The target is a peptidase M15C domain-containing protein from Nitrobacteraceae.

Target sequence: MPNAAVAANVYAWPKDTTAAKNAFYGNFHAARWQQQYLIRITTPFQMYYDKKPIPSLLVNRMCAQAMLSCFNDIWNACDHDQKKVDAAGASDFGGCFNIRPIAGSKNWSNHSWACAVDLSPRSNGFNMKATLSRVVIDVFKAHGARWGGDYRGRKDPMHFEFIRPA

The binder is an 83-residue minibinder with this starting sequence: MLKKFTEEELKLIIEEAVGFSPENKDYLEKLFDKWKKSEGKDKKLAEEIVNIALDILGVPKEEHDEYKDIPLNLPEIRKLMKR

Computed backbone of the complex, before any changes:
């Protein structure tokens, strides 16, 4: 019963406003933001982008430890078995650092701050029934991530972000 | 007076941004395909492509307009990446 409260406090993620995201994750338009805020993490299992193996993920340093902890927890829950990770949907990388606006908006996607990750995008599209394992979803939630499958509007089941509701 | 970017310039800066971060490929290519369907006439879309690619490559936003006034070729893009 105290685990959820402890996890949220440990990871004090910013609210989903531009001001809070810029304060915590840096302003991605600013000089040297990539040098100051982006780091590469190496996951404990093989990940793939567009079916090709990738050696690392580019992540905002302010959430990189939480992201890596999520992948380590998934690896452990999958018994260090790559095939189990693949079946859980955690190895099909859909993007983390991805600068784009939200469609029809002047607001930027949270991927622009490199504080969100998409997993198994082809089978977890907008408003689809999630195919990601509950283990994956629960691991990210335990680290305070917001899951796009829980959005009140258009659901985005591939999407996890280290952002709190505004 | 808006600059008209060539197909070659847009392809090149997209390739460099995607080389830095491959996960940015799909959105940039979607914009590029839309620009091609406009027969190169959608100057706002071309500027959006360049601005996003420059953000990916780490060019500060206040410098973006400077690069819209020069040819985007490999030497100029290499300078951006060494800043």
């Amino acid at each position: 019963m105290p685990n959820a409260a402890v996890a949220a406090n440990v990871y004090a993620w910013p609210k989903d406003t531009t001001a809070a995201k810029n304060a915590f994750y840096g302003n991605f338009h600013a000089a040297r933001w990539q040098q100051q805020y982006l780091i590469r993490i190496t996951t404990p299992f093989q990940m793939y982008y567009d079916k090709k193996p990738i050696p690392s993920l580019l992540v905002n340093r302010m959430c990189a430890q939480a992201m890596l902890s999520c992948f380590n927890d998934i690896w452990n829950a999958c018994d260090h078995d790559q095939k189990k990770v693949d079946a859980a949907g955690a190895s099909d990388f859909g993007g983390c650092f991805n600068i784009r606006p939200i469609a029809g908006s002047k607001n930027w996607s949270n991927h622009s701050w490199a504080c969100a990750v998409d997993l198994s995008p082809r089978s977890n599209g907008f408003n689809m029934k999630a195919t990601l394992s509950r283990v994956v979803i629960d691991v990210f939630k335990a680290h305070g991530a917001r899951w796009g499958g829980d959005y009140r509007g258009r659901k985005d089941p591939m999407h996890f972000e280290f952002i709190r509701p505004a | 007076m808006l600059k008209k970017f060539t197909e070659e310039e847009l392809k090149l800066i997209i390739e460099e941004a995607v080389g830095f971060s491959p996960e940015n490929k799909d959105y940039l290519e979607k914009l590029f395909d839309k620009w091609k369907k406009s027969e190169g006439k959608d100057k706002k879309l071309a500027e959006e492509i360049v601005n996003i690619a420059l953000d990916i490559l780490g060019v500060p936003k206040e410098e973006h307009d400077e690069y819209k006034d020069i040819p985007l070729n490999l030497p100029e893009i290499r300078k951006l990446m060494k800043r």

The site consists mostly of target loops, which carry F28, H29, A31, Y49, F93, the stretch from G95 to P101, and W108, with Q34 contributed by a helix. All structures and outcomes here come from computational prediction rather than measurement, and real binding may differ.

Mutations always refer to the binder. Each candidate is made from, and compared with, the running best, which is initially the starting design.

## Candidate 1: Y27Q+D55E

Binder Y27, in helix 2, lies against target R100 and P101. Binder D55, in helix 3, touches target I99 and hydrogen-bonds to H29 and, through its backbone, Q34. The candidate is predicted to bind far worse. No reliable complex emerges, and the effects of the two mutations cannot be separated.

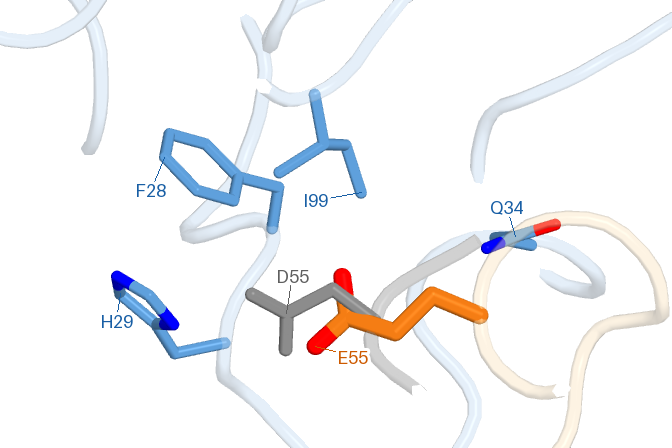
D55E near target F28, H29, Q34 and I99, with the old side chain gray, the new one orange and target residues blue. Here and below, any dashes link polar atoms that lie close in one sampled model; the discussion ignores those that don't recur across predictions.

## Candidate 2: Y27H

A smaller, more polar ring replaces the tyrosine beside target R100 and P101. Predicted binding is far worse, and the binder's placement becomes uncertain. Histidine may cover the arginine and proline too poorly.

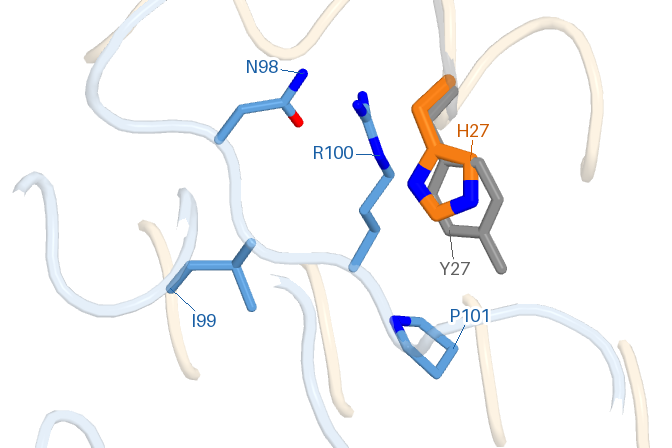
Y27H beside target N98, I99, R100 and P101.

## Candidate 3: Y27F+K61P

The ring facing target R100 and P101 loses its hydroxyl. Proline replaces binder K61 in helix 4, which touches target H29 and shares a backbone-to-backbone hydrogen bond with it. This pair is predicted to bind far worse, with no dependable binding mode. The missing hydroxyl could be responsible, as could proline's lack of a backbone NH.

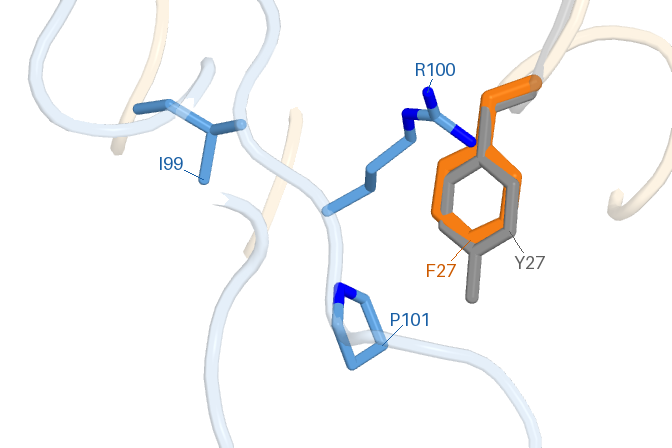
Y27F beside target I99, R100 and P101.

## Candidate 4: E23M+I52W

Binder E23, in helix 2, contacts target Y49, F93 and G95 to F97, and hydrogen-bonds to the backbone of C96 and F97. Binder I52, in helix 3, rests on target I99 and W108. The result is predicted to bind far worse and cannot be placed reliably. Methionine cannot reproduce the carboxylate's hydrogen bonds and tryptophan may be too bulky, so either could explain the loss.

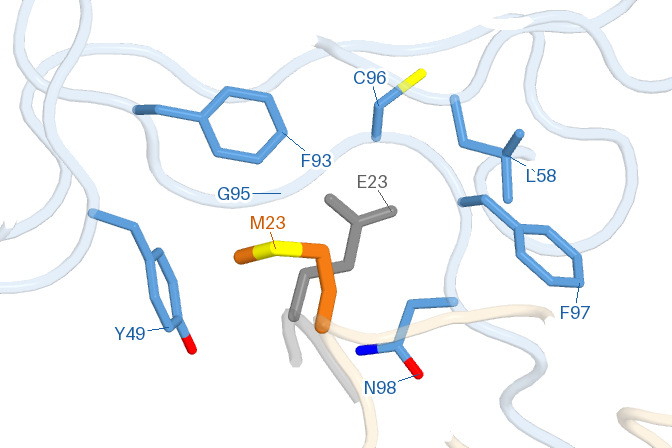
E23M among target Y49, F93, G95, C96 and F97.

## Candidate 5: D55H

Histidine replaces the aspartate that bonds to target H29 and Q34 and touches I99. It is predicted to bind far worse. With the complex poorly defined, the cause is unclear, though a rigid, polar ring may fit badly here.

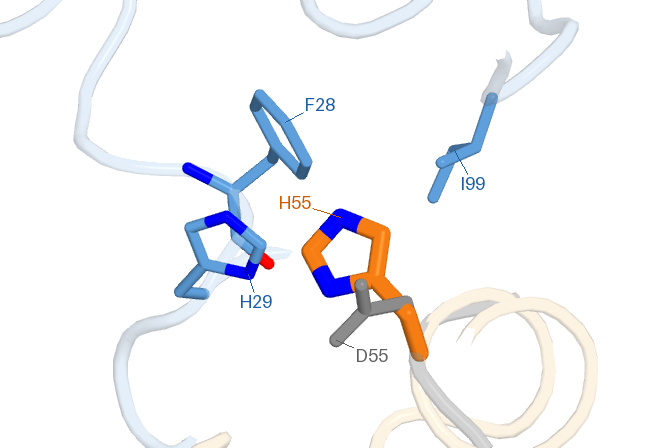
D55H laid onto the earlier design's pose, near target F28, H29 and I99.

## Candidate 6: Y27N

A short amide takes the place of the ring against target R100 and P101. Binding is predicted to be far worse, with no settled arrangement of the two chains. Asparagine probably lacks the reach and flat surface that tyrosine offers.

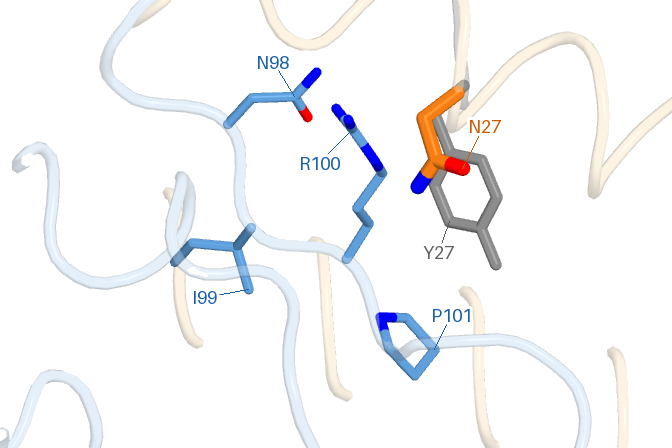
Y27N beside target N98, I99, R100 and P101.

## Candidate 7: F20H+P22I

Binder F20, in a loop, touches target Q34 and L58. Binder P22, in helix 2, rests on target Y49 and hydrogen-bonds to it through its backbone. The candidate is predicted to bind better and becomes the running best.

H20 now hydrogen-bonds to target Q34, while I22 keeps the contact with target Y49 without the backbone bond. A polar ring may suit the glutamine, and isoleucine offers the tyrosine a nonpolar surface, but neither mutation can be credited alone.

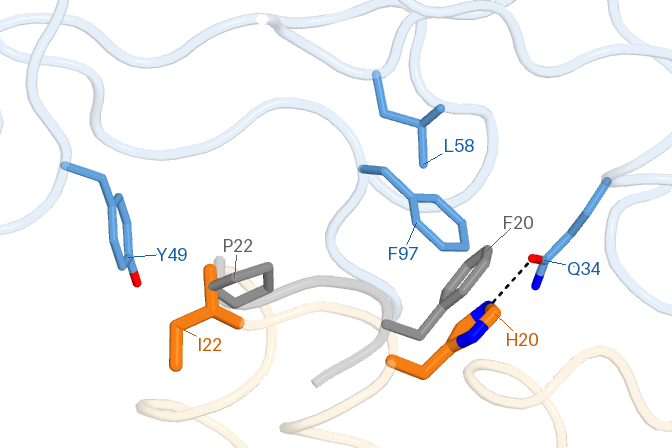
F20H+P22I with target Q34, Y49, L58 and F97.

## Candidate 8: E23A+V59R

Binder E23 bonds to the backbone of target C96 and F97, whereas binder V59, in a loop, only grazes target H29. Together the mutations are predicted to bind far worse, leaving no trustworthy pose. Removal of the glutamate's hydrogen bonds seems the likelier cause, although the arginine may contribute.

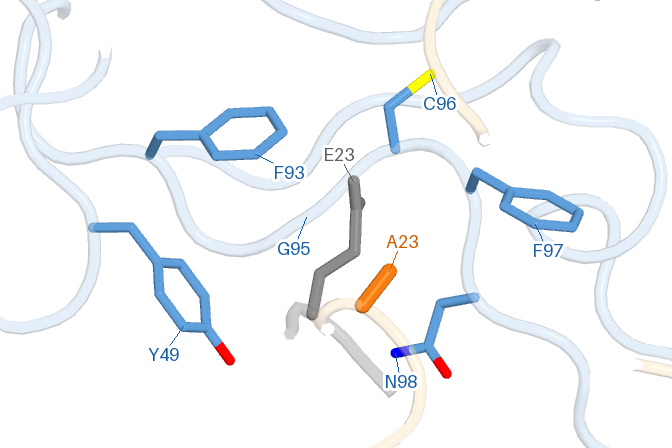
E23A laid onto the earlier design's pose, near target F93, G95, C96 and F97.

## Candidate 9: D55I

A branched hydrocarbon replaces the aspartate that hydrogen-bonds to target H29 and Q34 and contacts I99. Predicted binding is better, and D55I joins the running best.

I55 gives up the bond to target H29 but keeps the backbone bond to Q34 and nestles against F28, I99 and W108. Binder E23 also gains contact with target C96. This largely hydrophobic patch appears to suit an aliphatic side chain better than either aspartate or histidine.

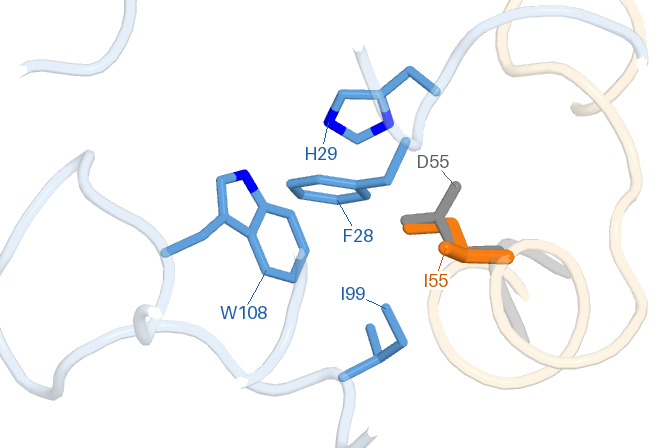
D55I with target F28, H29, I99 and W108.

## Candidate 10: Y27E

Glutamate replaces the tyrosine lying on target R100 and P101, bringing a negative charge near the arginine. This candidate is predicted to bind far worse, and its position on the target is unresolved. A possible salt bridge seems to be no substitute for the tyrosine's packing.

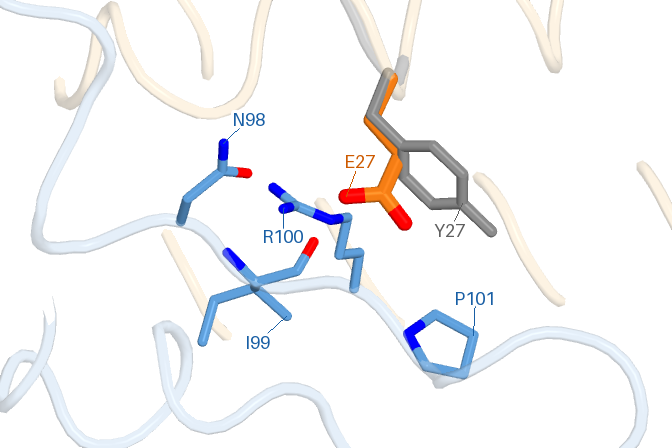
Y27E laid onto the earlier design's pose, beside target N98, I99, R100 and P101.

## Candidate 11: E48I+P60I

Binder E48, in helix 3, brushes target P101, and binder P60, in a loop, sits on target A31. With isoleucine at both, the design is predicted to bind far worse.

I60 still meets target A31, but I48 has no lasting contact and the binder shifts. Binder H20 gains a backbone hydrogen bond to target R40, while binder E23 loses one to target N98, and binder K61 loses both its bond and its packing with target H29. Proline may hold the loop in a useful shape, though its role is not isolated.

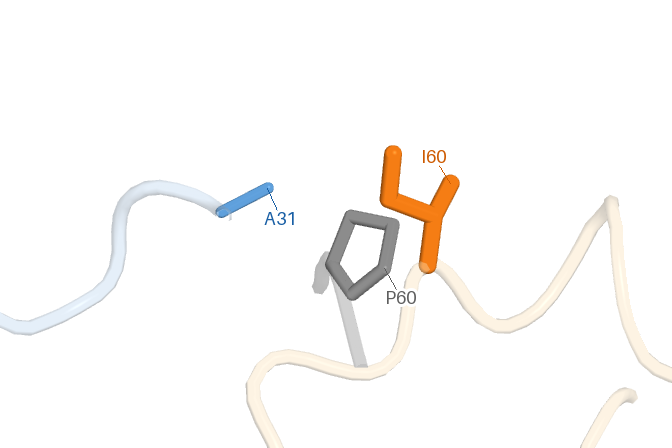
P60I near target A31, with the old binder laid onto the new pose.

## Candidate 12: K61V

Valine replaces the lysine that touches target H29 and bonds to its backbone. The variant is predicted to bind worse. Both interactions persist, so the contacts do not explain the result; valine's lower helix propensity is one possibility.

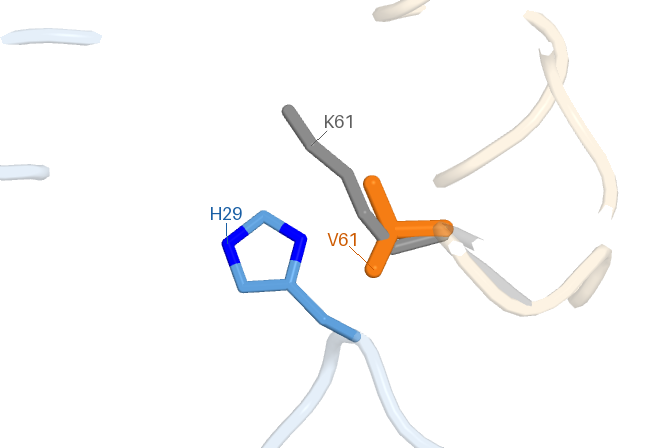
K61V beside target H29.

## Candidate 13: E62W

Binder E62, in helix 4, makes only marginal contact with target H29. With tryptophan here, predicted binding is far worse.

W62 finds no stable partner on the target. Binder I55 loses contact with target W108, binder I56 with target I99, and binder K61 no longer bonds to target H29, although binder H20 gains a backbone bond to target R40. The mutation seems to act indirectly, by disturbing how nearby residues sit.

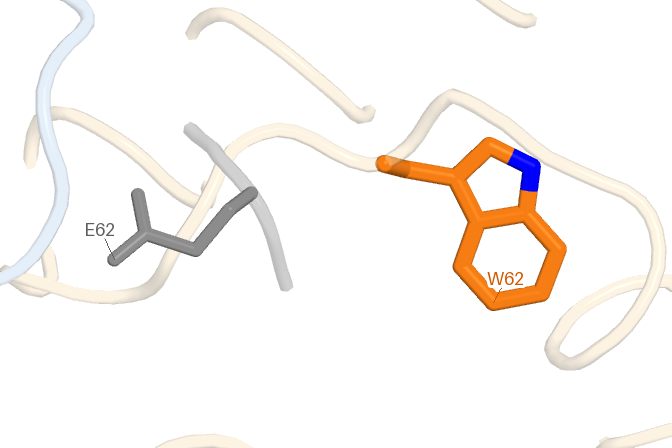
E62W with the old binder laid onto the new pose and no target residue close enough to draw.

## Candidate 14: I56L

Binder I56, in helix 3, touches target I99 and hydrogen-bonds through its backbone to Q34. The leucine variant is predicted to bind better and is carried forward.

L56 keeps both interactions and also reaches target F97, plausibly because leucine branches farther from the backbone. Binder D26 gains a hydrogen bond to target Y49, while binder H20 loses its bond to target Q34. Binder E23 trades its backbone bond to target N98 for packing against it, and stops packing against target C96.

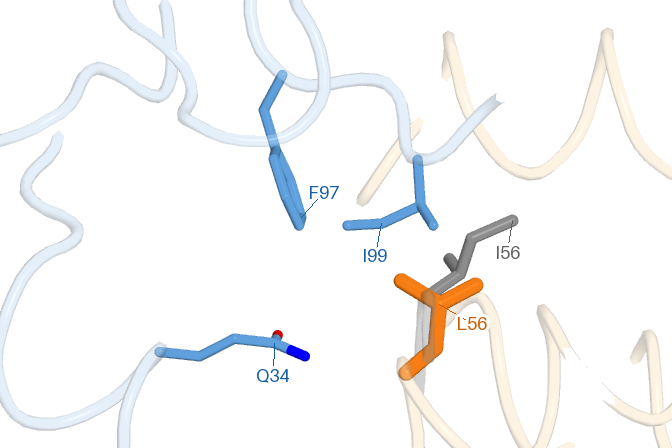
I56L with target Q34, F97 and I99.

## Candidate 15: E76K

This mutation reverses a charge in helix 5, where binder E76 has no persistent target contact. Predicted binding is essentially unchanged, and the running best keeps E76. The lysine also stays clear of the target, which probably explains the indifference.

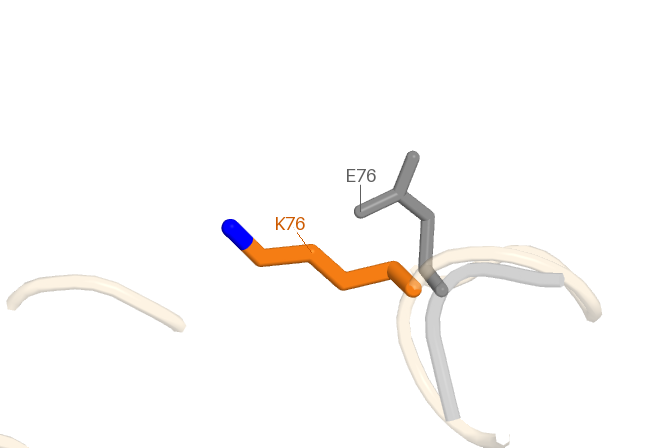
E76K, with no target residue close enough to draw.

## Candidate 16: E23F

Phenylalanine replaces the glutamate that contacts target F93, G95, F97 and N98 and bonds to the backbone of C96 and F97. It is predicted to bind far worse, without a credible complex. This single mutation suggests that aromatic packing cannot replace the carboxylate's fit and hydrogen bonds, consistent with the pairs containing E23M and E23A.

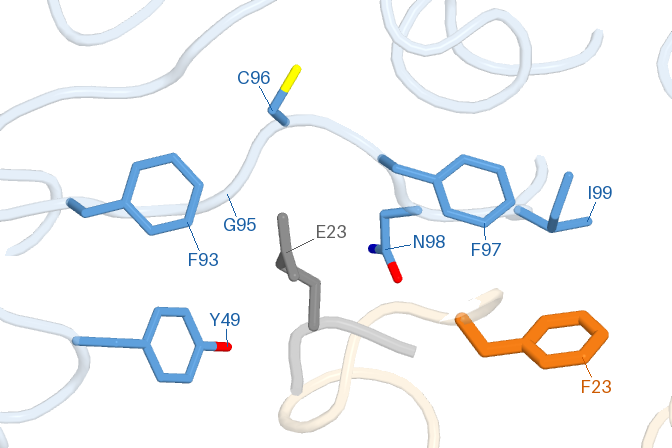
E23F laid onto the earlier design's pose, near target F93, G95, C96, F97 and N98.

## Candidate 17: L2K+V18P

Neither binder L2, in a loop, nor binder V18, in helix 1, consistently touches the target. The pair is predicted to bind far worse. The new residues also stay off the interface, and binder N24 gains contact with target F97, so the contacts offer no explanation. Proline may distort helix 1, but an effect of L2K cannot be excluded.

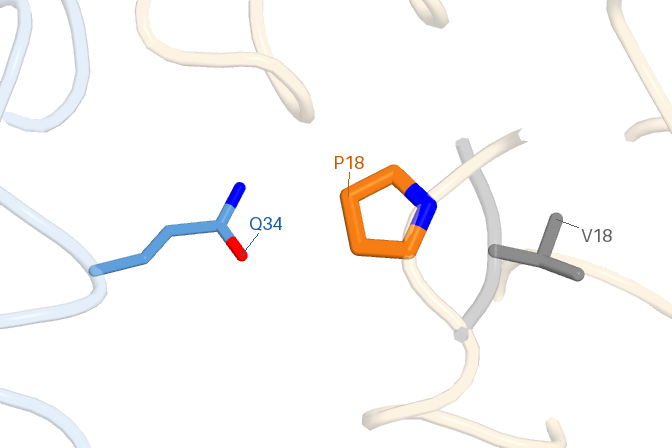
V18P and target Q34, with the old binder laid onto the new pose.

## The best design and what the target favors

The overall best is candidate 14, which carries F20H+P22I+D55I+I56L and is predicted to bind far better than the starting design, with a confidently modelled interface.

Final sequence: MLKKFTEEELKLIIEEAVGHSIENKDYLEKLFDKWKKSEGKDKKLAEEIVNIALILLGVPKEEHDEYKDIPLNLPEIRKLMKR

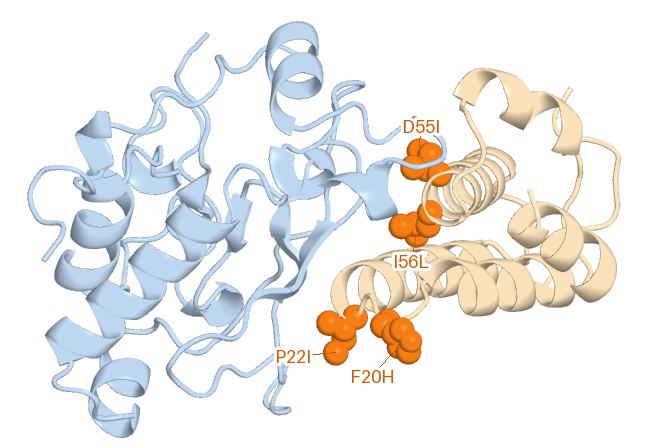
The final complex, with the target pale blue, the binder pale orange and side chains that differ from the start as orange spheres.

The predictions favor a binder whose helix 2 hydrogen-bonds to the target's loop backbone. Glutamate at binder position 23 engages target C96 and F97, and binder N24, which is never varied, engages target F97 and I99. Position 27 favors tyrosine against target R100 over histidine, asparagine or glutamate; glutamine and phenylalanine appear only in unfavorable pairs.

In helix 3, the predictions favor aliphatic side chains around target I99. Binder I52 rests on it, binder I55 extends to target F28 and W108, and binder L56 to target F97. At the edges, binder H20 and I22 are favored as a pair, binder P60 is retained against target A31, and lysine is preferred to valine at position 61 beside target H29.

The predictions argue against nonpolar residues at binder position 23, smaller polar residues at 27, histidine at 55 and tryptophan at 62. Less certainly, they also disfavor new prolines in the binder's helices, even away from the interface.